Side-chain preferences of an antibody Fv modelled against a GNAT family acetyltransferase

The starting design is an antibody Fv placed against the strands and adjoining loops of a GNAT family acetyltransferase from Paenibacillaceae. Every structure and binding effect described here comes from computation, with no experiment behind it.

Target: MEIDDLVWTPDITPGPMVRKTREQFLQQCPPGRQLVACLGPKLVGYLGFDHPTGLASNRHVYELNIAIHPDYQHRGIGRKLMEAMKQQAKADGVRKLSLRVLSTNQTAQAFYERCGFRVQGVLPEEFWLDGRYVDDILMWCPV

Starting design: VH: QVQLQESGPGLVKPSETLSLTCTVSGFDINFYEIHWVRQAPGKGLEWLGVINAFGNTSYNTPFTSRLTISVDTSKNQFSLKLSSVTAADTAVYYCARAQFDILDHWGQGTLVTVSS VL: EIVLTQSPDFQSVTPKEKVTITCRASQSVGSHLHWYQQKPDQSPKLLIKHASTLASGIPSRFSGSGSGTDFTLTINSLEAEDAATYYCQQHYSTPWTFGQGTKLEIK

Predicted structure:
Amino acid sequence: MEIDDLVWTPDITPGPMVRKTREQFLQQCPPGRQLVACLGPKLVGYLGFDHPTGLASNRHVYELNIAIHPDYQHRGIGRKLMEAMKQQAKADGVRKLSLRVLSTNQTAQAFYERCGFRVQGVLPEEFWLDGRYVDDILMWCPV
Amino acid sequence: QVQLQESGPGLVKPSETLSLTCTVSGFDINFYEIHWVRQAPGKGLEWLGVINAFGNTSYNTPFTSRLTISVDTSKNQFSLKLSSVTAADTAVYYCARAQFDILDHWGQGTLVTVSS
Amino acid sequence: EIVLTQSPDFQSVTPKEKVTITCRASQSVGSHLHWYQQKPDQSPKLLIKHASTLASGIPSRFSGSGSGTDFTLTINSLEAEDAATYYCQQHYSTPWTFGQGTKLEIK
Repeated sequence: MEIDDLVWTPDITPGPMVRKTREQFLQQCPPGRQLVACLGPKLVGYLGFDHPTGLASNRHVYELNIAIHPDYQHRGIGRKLMEAMKQQAKADGVRKLSLRVLSTNQTAQAFYERCGFRVQGVLPEEFWLDGRYVDDILMWCPV
Repeated sequence: QVQLQESGPGLVKPSETLSLTCTVSGFDINFYEIHWVRQAPGKGLEWLGVINAFGNTSYNTPFTSRLTISVDTSKNQFSLKLSSVTAADTAVYYCARAQFDILDHWGQGTLVTVSS
Repeated sequence: EIVLTQSPDFQSVTPKEKVTITCRASQSVGSHLHWYQQKPDQSPKLLIKHASTLASGIPSRFSGSGSGTDFTLTINSLEAEDAATYYCQQHYSTPWTFGQGTKLEIK
């Protein structure tokens, strides 16, 4: 399997049209940024990042979320996205990456640990899923 | 509410270009691929090709010389053009979205008849 | 190109009976096979993803099995609304291909 490119969509994408599409995707308050891994037209991985707040005092933090196509997990896509994210964070003056992962998702936790993330904290019983309460685990990595 | 809707002229003359638009809403196109699939009357489904929001495409082999799929991200619109049509291109044309290779939502389809 | 051959092409069935439809791939597709239902004058609807996982909102009387080259769609107790054409579809490699379809009619 081969990754054709790693697409950087915010500040490196020419024209305002692409920015408008990003805004439509997030449908959230602040516009986010994203890295996308493509195999031709197929999206095989995605890493979204944004500042956790609008405050100047924590502008040195990016909060991430990652999704990898199930058939392409264990193929190094997540590692490539994270390496690119760390380089982009350094270029942006960001010093800390953070993310959230469910306590029930051991595979994702192990991946983040291999990427240099450590547990920052635990939000007990943050979600009600499948008839039970599930913790939300906060993880972080210096850059 | 995820929606996909095909539109375009229902009648096209032989040798001309069939042109369709798929307008989408209710999801972020950056995280999905749009596929085009057609179905001749009384026949099965035929995959035509796929595009992502970044303009990358792949076409079914018999169509590589005649088919162009494109995107206008400012309008959430995907377009299909099929040149040099014949009666064999008469079909209902569908657009459908995929994430992780699953076509989970389809448009209602639009019939295109190729006739003099 | 991977050819998918369904069997049978057509089947007339009585309600509450068990129905089995097969799909054979010309080469292994692993579990990269979906099943769709298409009722008359409607768009296809996803039934089964990845050979055996029921799609959201699909009744439990539908099930899928198989891997590699041989796949089966089962309707355990047919209802009148299940009259439709059923297609298998592989996503193992481009071009994506569909089986020729299996039409089920009631009675």

Numbering is sequential along each chain and follows no antibody scheme. Binder residues carry the prefix VH or VL, and unprefixed residues belong to the target. VH V50, VH N52, VH N56 and VH S58 gather around the loop residue P41, while VH F31, VH E33 and VH F54 rest on the strands. VH F100 lies along A67 to P70, VH D101 pairs with K42, and VL H32 meets D71. Each step is made on the current lead, the best design so far, and compared with it.

1. The edit VH Y32->S replaces a CDR-H1 tyrosine that only grazes L43. Once it is introduced, the predicted interaction weakens sharply, and the starting design stays. The variant has no reliable pose. So light a contact does not explain the loss, though the ring may support the shape of the binder's own loops.

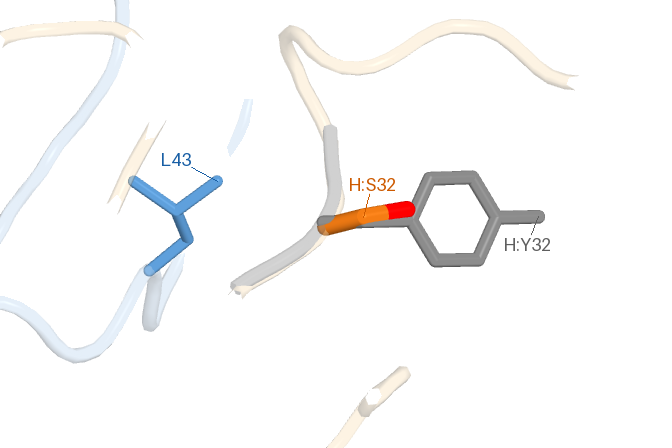
VH Y32->S is overlaid on the earlier pose beside L43, with the old side chain gray, the new one orange and target residues blue. Only one of the repeated predictions is pictured each time, with dashes for its possible hydrogen bonds; the text counts only contacts that most of the models share.

2. This step combines VH N30->L with VH F100->S. The asparagine brushes F25, Q34 and L43, while the CDR-H3 phenylalanine lies against A67, I68, H69 and P70. Introducing both greatly decreases predicted affinity, and neither is kept. The binder cannot be placed with confidence. Serine probably leaves the ring's broad contact unfilled, but the two effects cannot be separated.

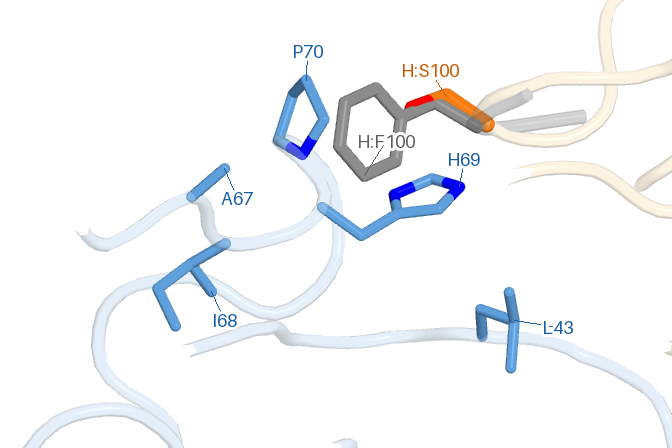
VH F100->S is overlaid on the earlier pose with L43, A67, I68, H69 and P70.

3. VH Y32->H alters the ring near L43, and VH D101->G removes an aspartate that forms a salt bridge with K42 and a hydrogen bond with H69, close to the like-charged D71. Given both edits, the binder is expected to bind far worse, so they are dropped. No dependable pose emerges. Lost polar contacts, a more flexible CDR-H3 and the missing tyrosine could each contribute.

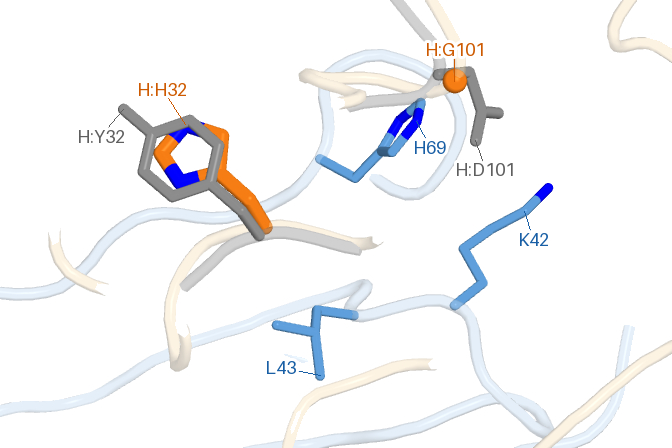
VH D101->G and VH Y32->H are overlaid on the earlier pose near K42, L43 and H69.

4. VH F100->Y adds a hydroxyl to the ring that covers A67 to P70. With this variant, the binder is predicted to hold the target more loosely, and phenylalanine stays. The new arrangement is uncertain, but the site may lack the room or the hydrogen-bond partner that a buried hydroxyl needs.

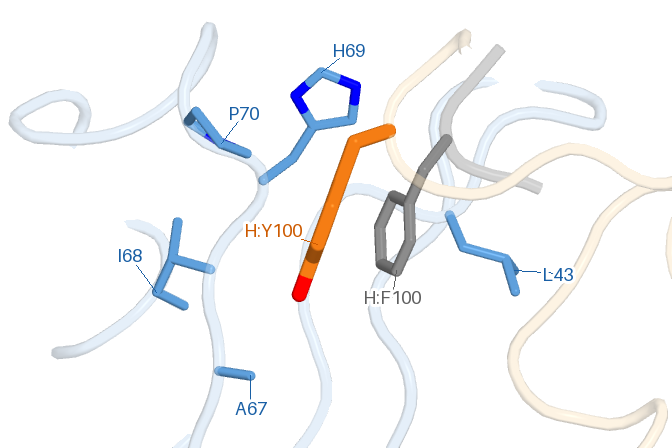
VH F100->Y is shown with L43 and A67 to P70.

5. VH F100->N replaces the same ring with a small amide, while VL H32->Y enlarges the CDR-L1 histidine that hydrogen-bonds to D71. Judged against the current lead, the pair confers greatly diminished predicted binding and is set aside. The complex has no well-defined geometry. Losing the nonpolar ring is a plausible cause, although the VL edit may share responsibility.

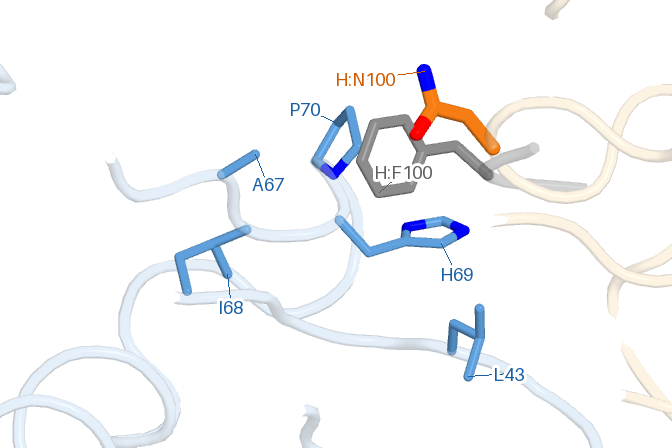
VH F100->N is overlaid on the earlier pose among L43 and A67 to P70.

6. VH D28->N neutralizes a CDR-H1 aspartate that has no persistent contact with the target. Once it is introduced, the modelled interaction strengthens, and the variant becomes the current lead. The pose shifts: VH N28 lightly touches P30 and Q34, VH Q99 gains a hydrogen bond to Y46, and VL H32 loses its packing against D71. A neutral amide may approach this surface more easily because it sheds water at less cost than a carboxylate.

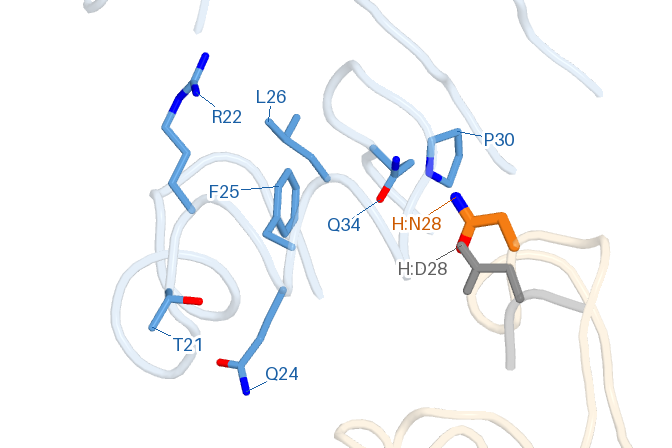
VH D28->N is shown with nearby target residues, including F25, L26, P30 and Q34.

7. VH S58->A removes the hydroxyl from a CDR-H2 serine resting against P41. Introducing it increases predicted affinity, and it joins the current lead. The alanine only skims P41, VL H32 regains its packing against D71, and the bond from VH Q99 to Y46 disappears. These contacts do not clearly explain the gain, though a methyl group may suit the nonpolar proline ring better.

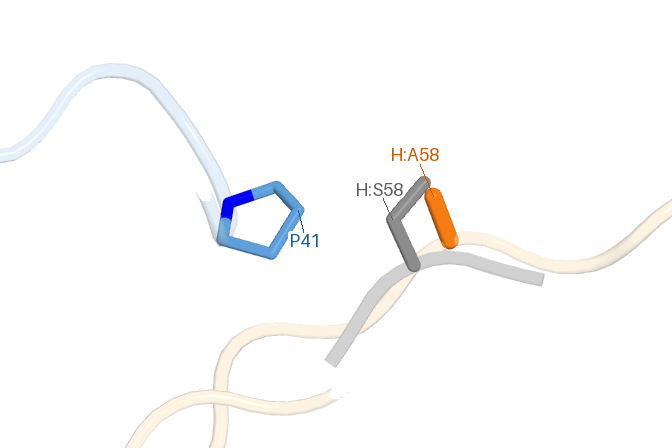
VH S58->A is shown beside P41.

8. VL A55->Q lengthens a CDR-L2 residue that makes no lasting target contact. Given this edit, the binder is expected to bind about as well as before, and alanine is retained. Glutamine also finds no stable partner, presumably because the position lies outside the interface.

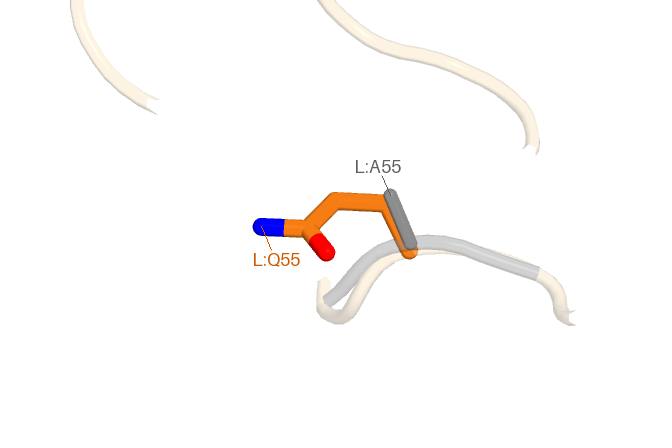
VL A55->Q is shown with the old binder overlaid on the new pose and no target residue close enough to draw.

9. VH V50->K puts a long, charged side chain in place of a valine that sits against P41. With this variant, the binder is predicted to bind far more loosely, so valine stays. No trustworthy pose results. Lysine probably crowds the proline or buries a charge there, and repulsion from K42 may add to the cost.

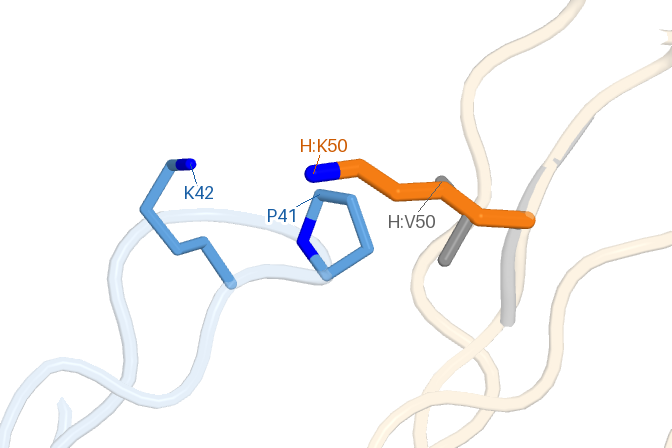
VH V50->K is overlaid on the earlier pose next to P41 and K42.

10. VH F54->V and VH F100->S remove two aromatic rings. In the current lead, the first contacts V7, V36 and C38, and the second contacts Y46 as well as A67 to P70. Judged against that design, the pair confers much poorer computed binding and is discarded. Its placement is unresolved. Both nonpolar contacts probably shrink, but their shares of the loss are unknown.

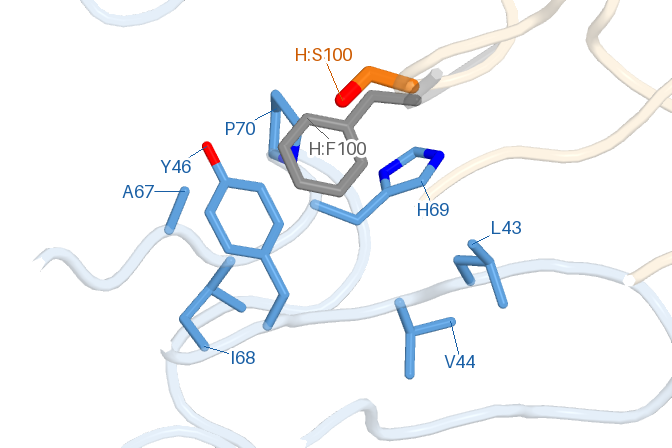
VH F100->S is overlaid on the earlier pose with L43, V44, Y46 and A67 to P70.

11. VH F100->M exchanges the ring lying against Y46 and A67 to P70 for a flexible nonpolar chain. Once it is introduced, the predicted interaction weakens severely, and the current lead stands. No convincing pose is obtained. Since tyrosine costs less, albeit in an earlier background, the site seems to favor a flat aromatic shape over hydrophobicity alone.

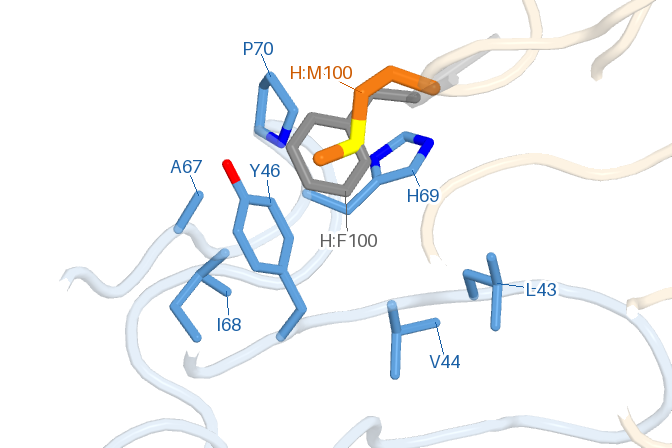
VH F100->M is shown among L43, V44, Y46 and A67 to P70.

12. VH V50->Y enlarges the valine beside P41, and VH N52->M replaces an asparagine that hydrogen-bonds to the backbone of G40 and P41 while touching P41 and L43. Introducing them greatly decreases computed affinity, and neither is carried forward. The pose is uncertain. Tyrosine may be too bulky, and methionine cannot reproduce the amide's hydrogen bonds, so either could be responsible.

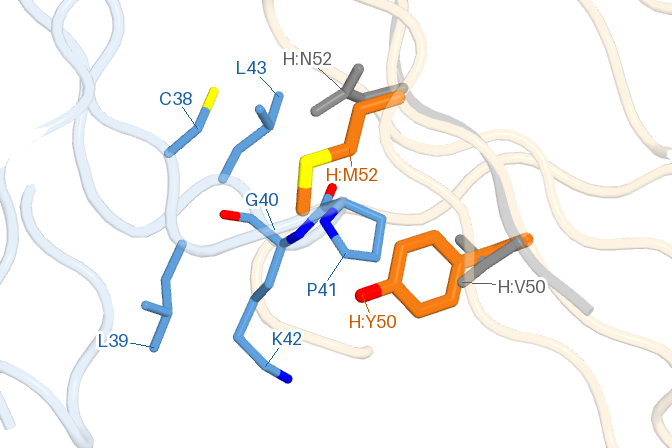
VH N52->M and VH V50->Y are overlaid on the earlier pose along C38 to L43.

13. VH N52->R changes the same backbone-binding asparagine, while VH F54->G strips away the ring covering V7, V36 and C38. Given both, the binder is expected to bind far worse, and the current lead is unchanged. The variant cannot be positioned reliably. Arginine may overfill its site, and glycine may sacrifice both packing and loop rigidity, but neither effect is isolated.

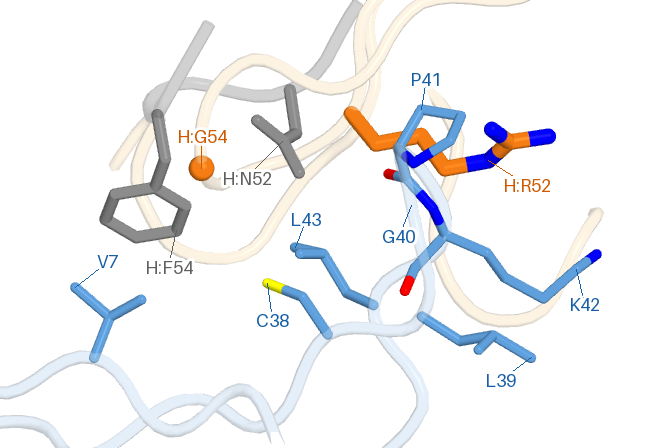
VH N52->R and VH F54->G are overlaid on the earlier pose near V7 and C38 to L43.

14. VH F31->I replaces a ring now touching L26, C29, Q34 and Y46, and VH T57->S trims a threonine that grazes P41. With this variant, the binder is predicted to bind more tightly, and both edits enter the current lead. The isoleucine keeps only the packing against Y46, while the serine still grazes P41. A smaller side chain may fit more comfortably beside Y46, but the contacts do not explain the gain, and neither edit can be credited alone.

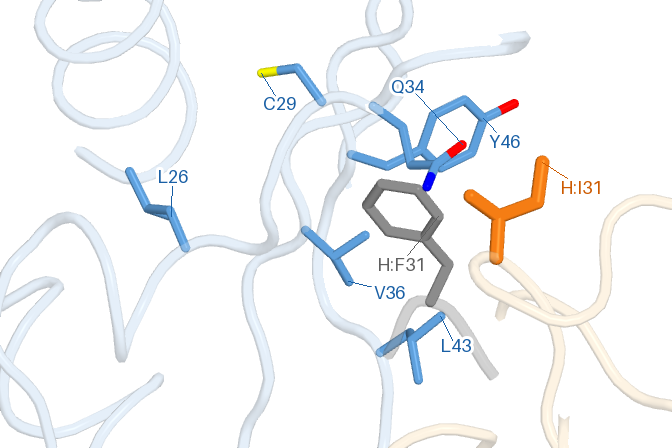
VH F31->I is shown with L26, C29, Q34, V36, L43 and Y46.

15. VH S57->F places a large ring where serine lightly touches P41. Judged against the current lead, it confers essentially no change in predicted binding, and serine stays. The phenylalanine also only brushes P41, and VH N52 loses its packing against L43. The position appears peripheral enough to accept bulk without profiting from it.

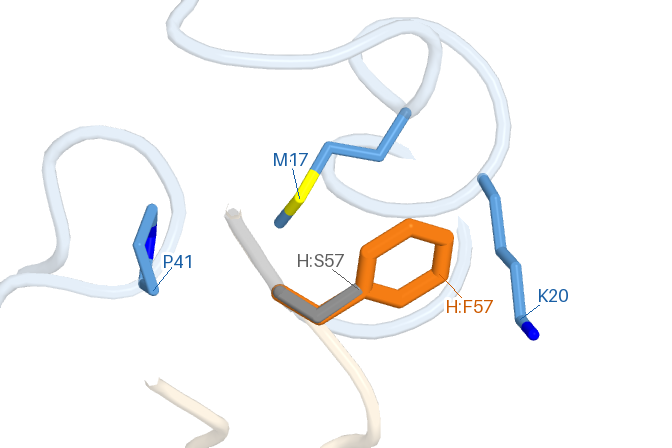
VH S57->F is shown near M17, K20 and P41, with the old binder overlaid on the new pose.

The best design of the series carries VH D28->N, VH F31->I, VH T57->S and VH S58->A. It is predicted to bind far better than the start, with a confidently modelled interface in which VH N28 hydrogen-bonds to Q34.

Final design: VH: QVQLQESGPGLVKPSETLSLTCTVSGFNINIYEIHWVRQAPGKGLEWLGVINAFGNSAYNTPFTSRLTISVDTSKNQFSLKLSSVTAADTAVYYCARAQFDILDHWGQGTLVTVSS VL: EIVLTQSPDFQSVTPKEKVTITCRASQSVGSHLHWYQQKPDQSPKLLIKHASTLASGIPSRFSGSGSGTDFTLTINSLEAEDAATYYCQQHYSTPWTFGQGTKLEIK

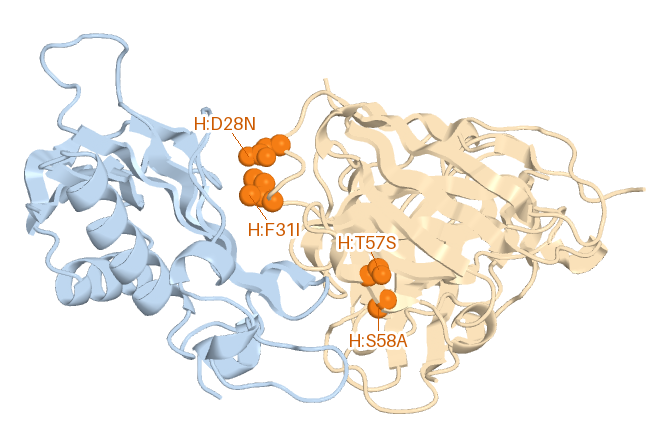
The final complex is shown with the target pale blue, the binder pale orange and the side chains that differ from the start as orange spheres.

The predictions favor phenylalanine at VH 100, spread across Y46 and A67 to P70, and compact nonpolar residues beside P41, namely VH V50 and VH A58. They also favor neutral asparagine over aspartate at VH 28, and keeping VH Y32 despite its slight contact. The best design retains VH N52 for backbone hydrogen bonds, VH F54 over V36 and C38, VH D101 against K42 and H69, and VL H32 at D71. Support for these four, as for VH I31 with VH S57, comes only from paired edits. VL 55 and VH 57 accept the larger residues tried without benefit. The changes to avoid, on these predictions, are replacing or hydroxylating the VH F100 ring, reducing VH Y32 to serine, and crowding P41 with long or charged side chains at VH 50 and possibly VH 52.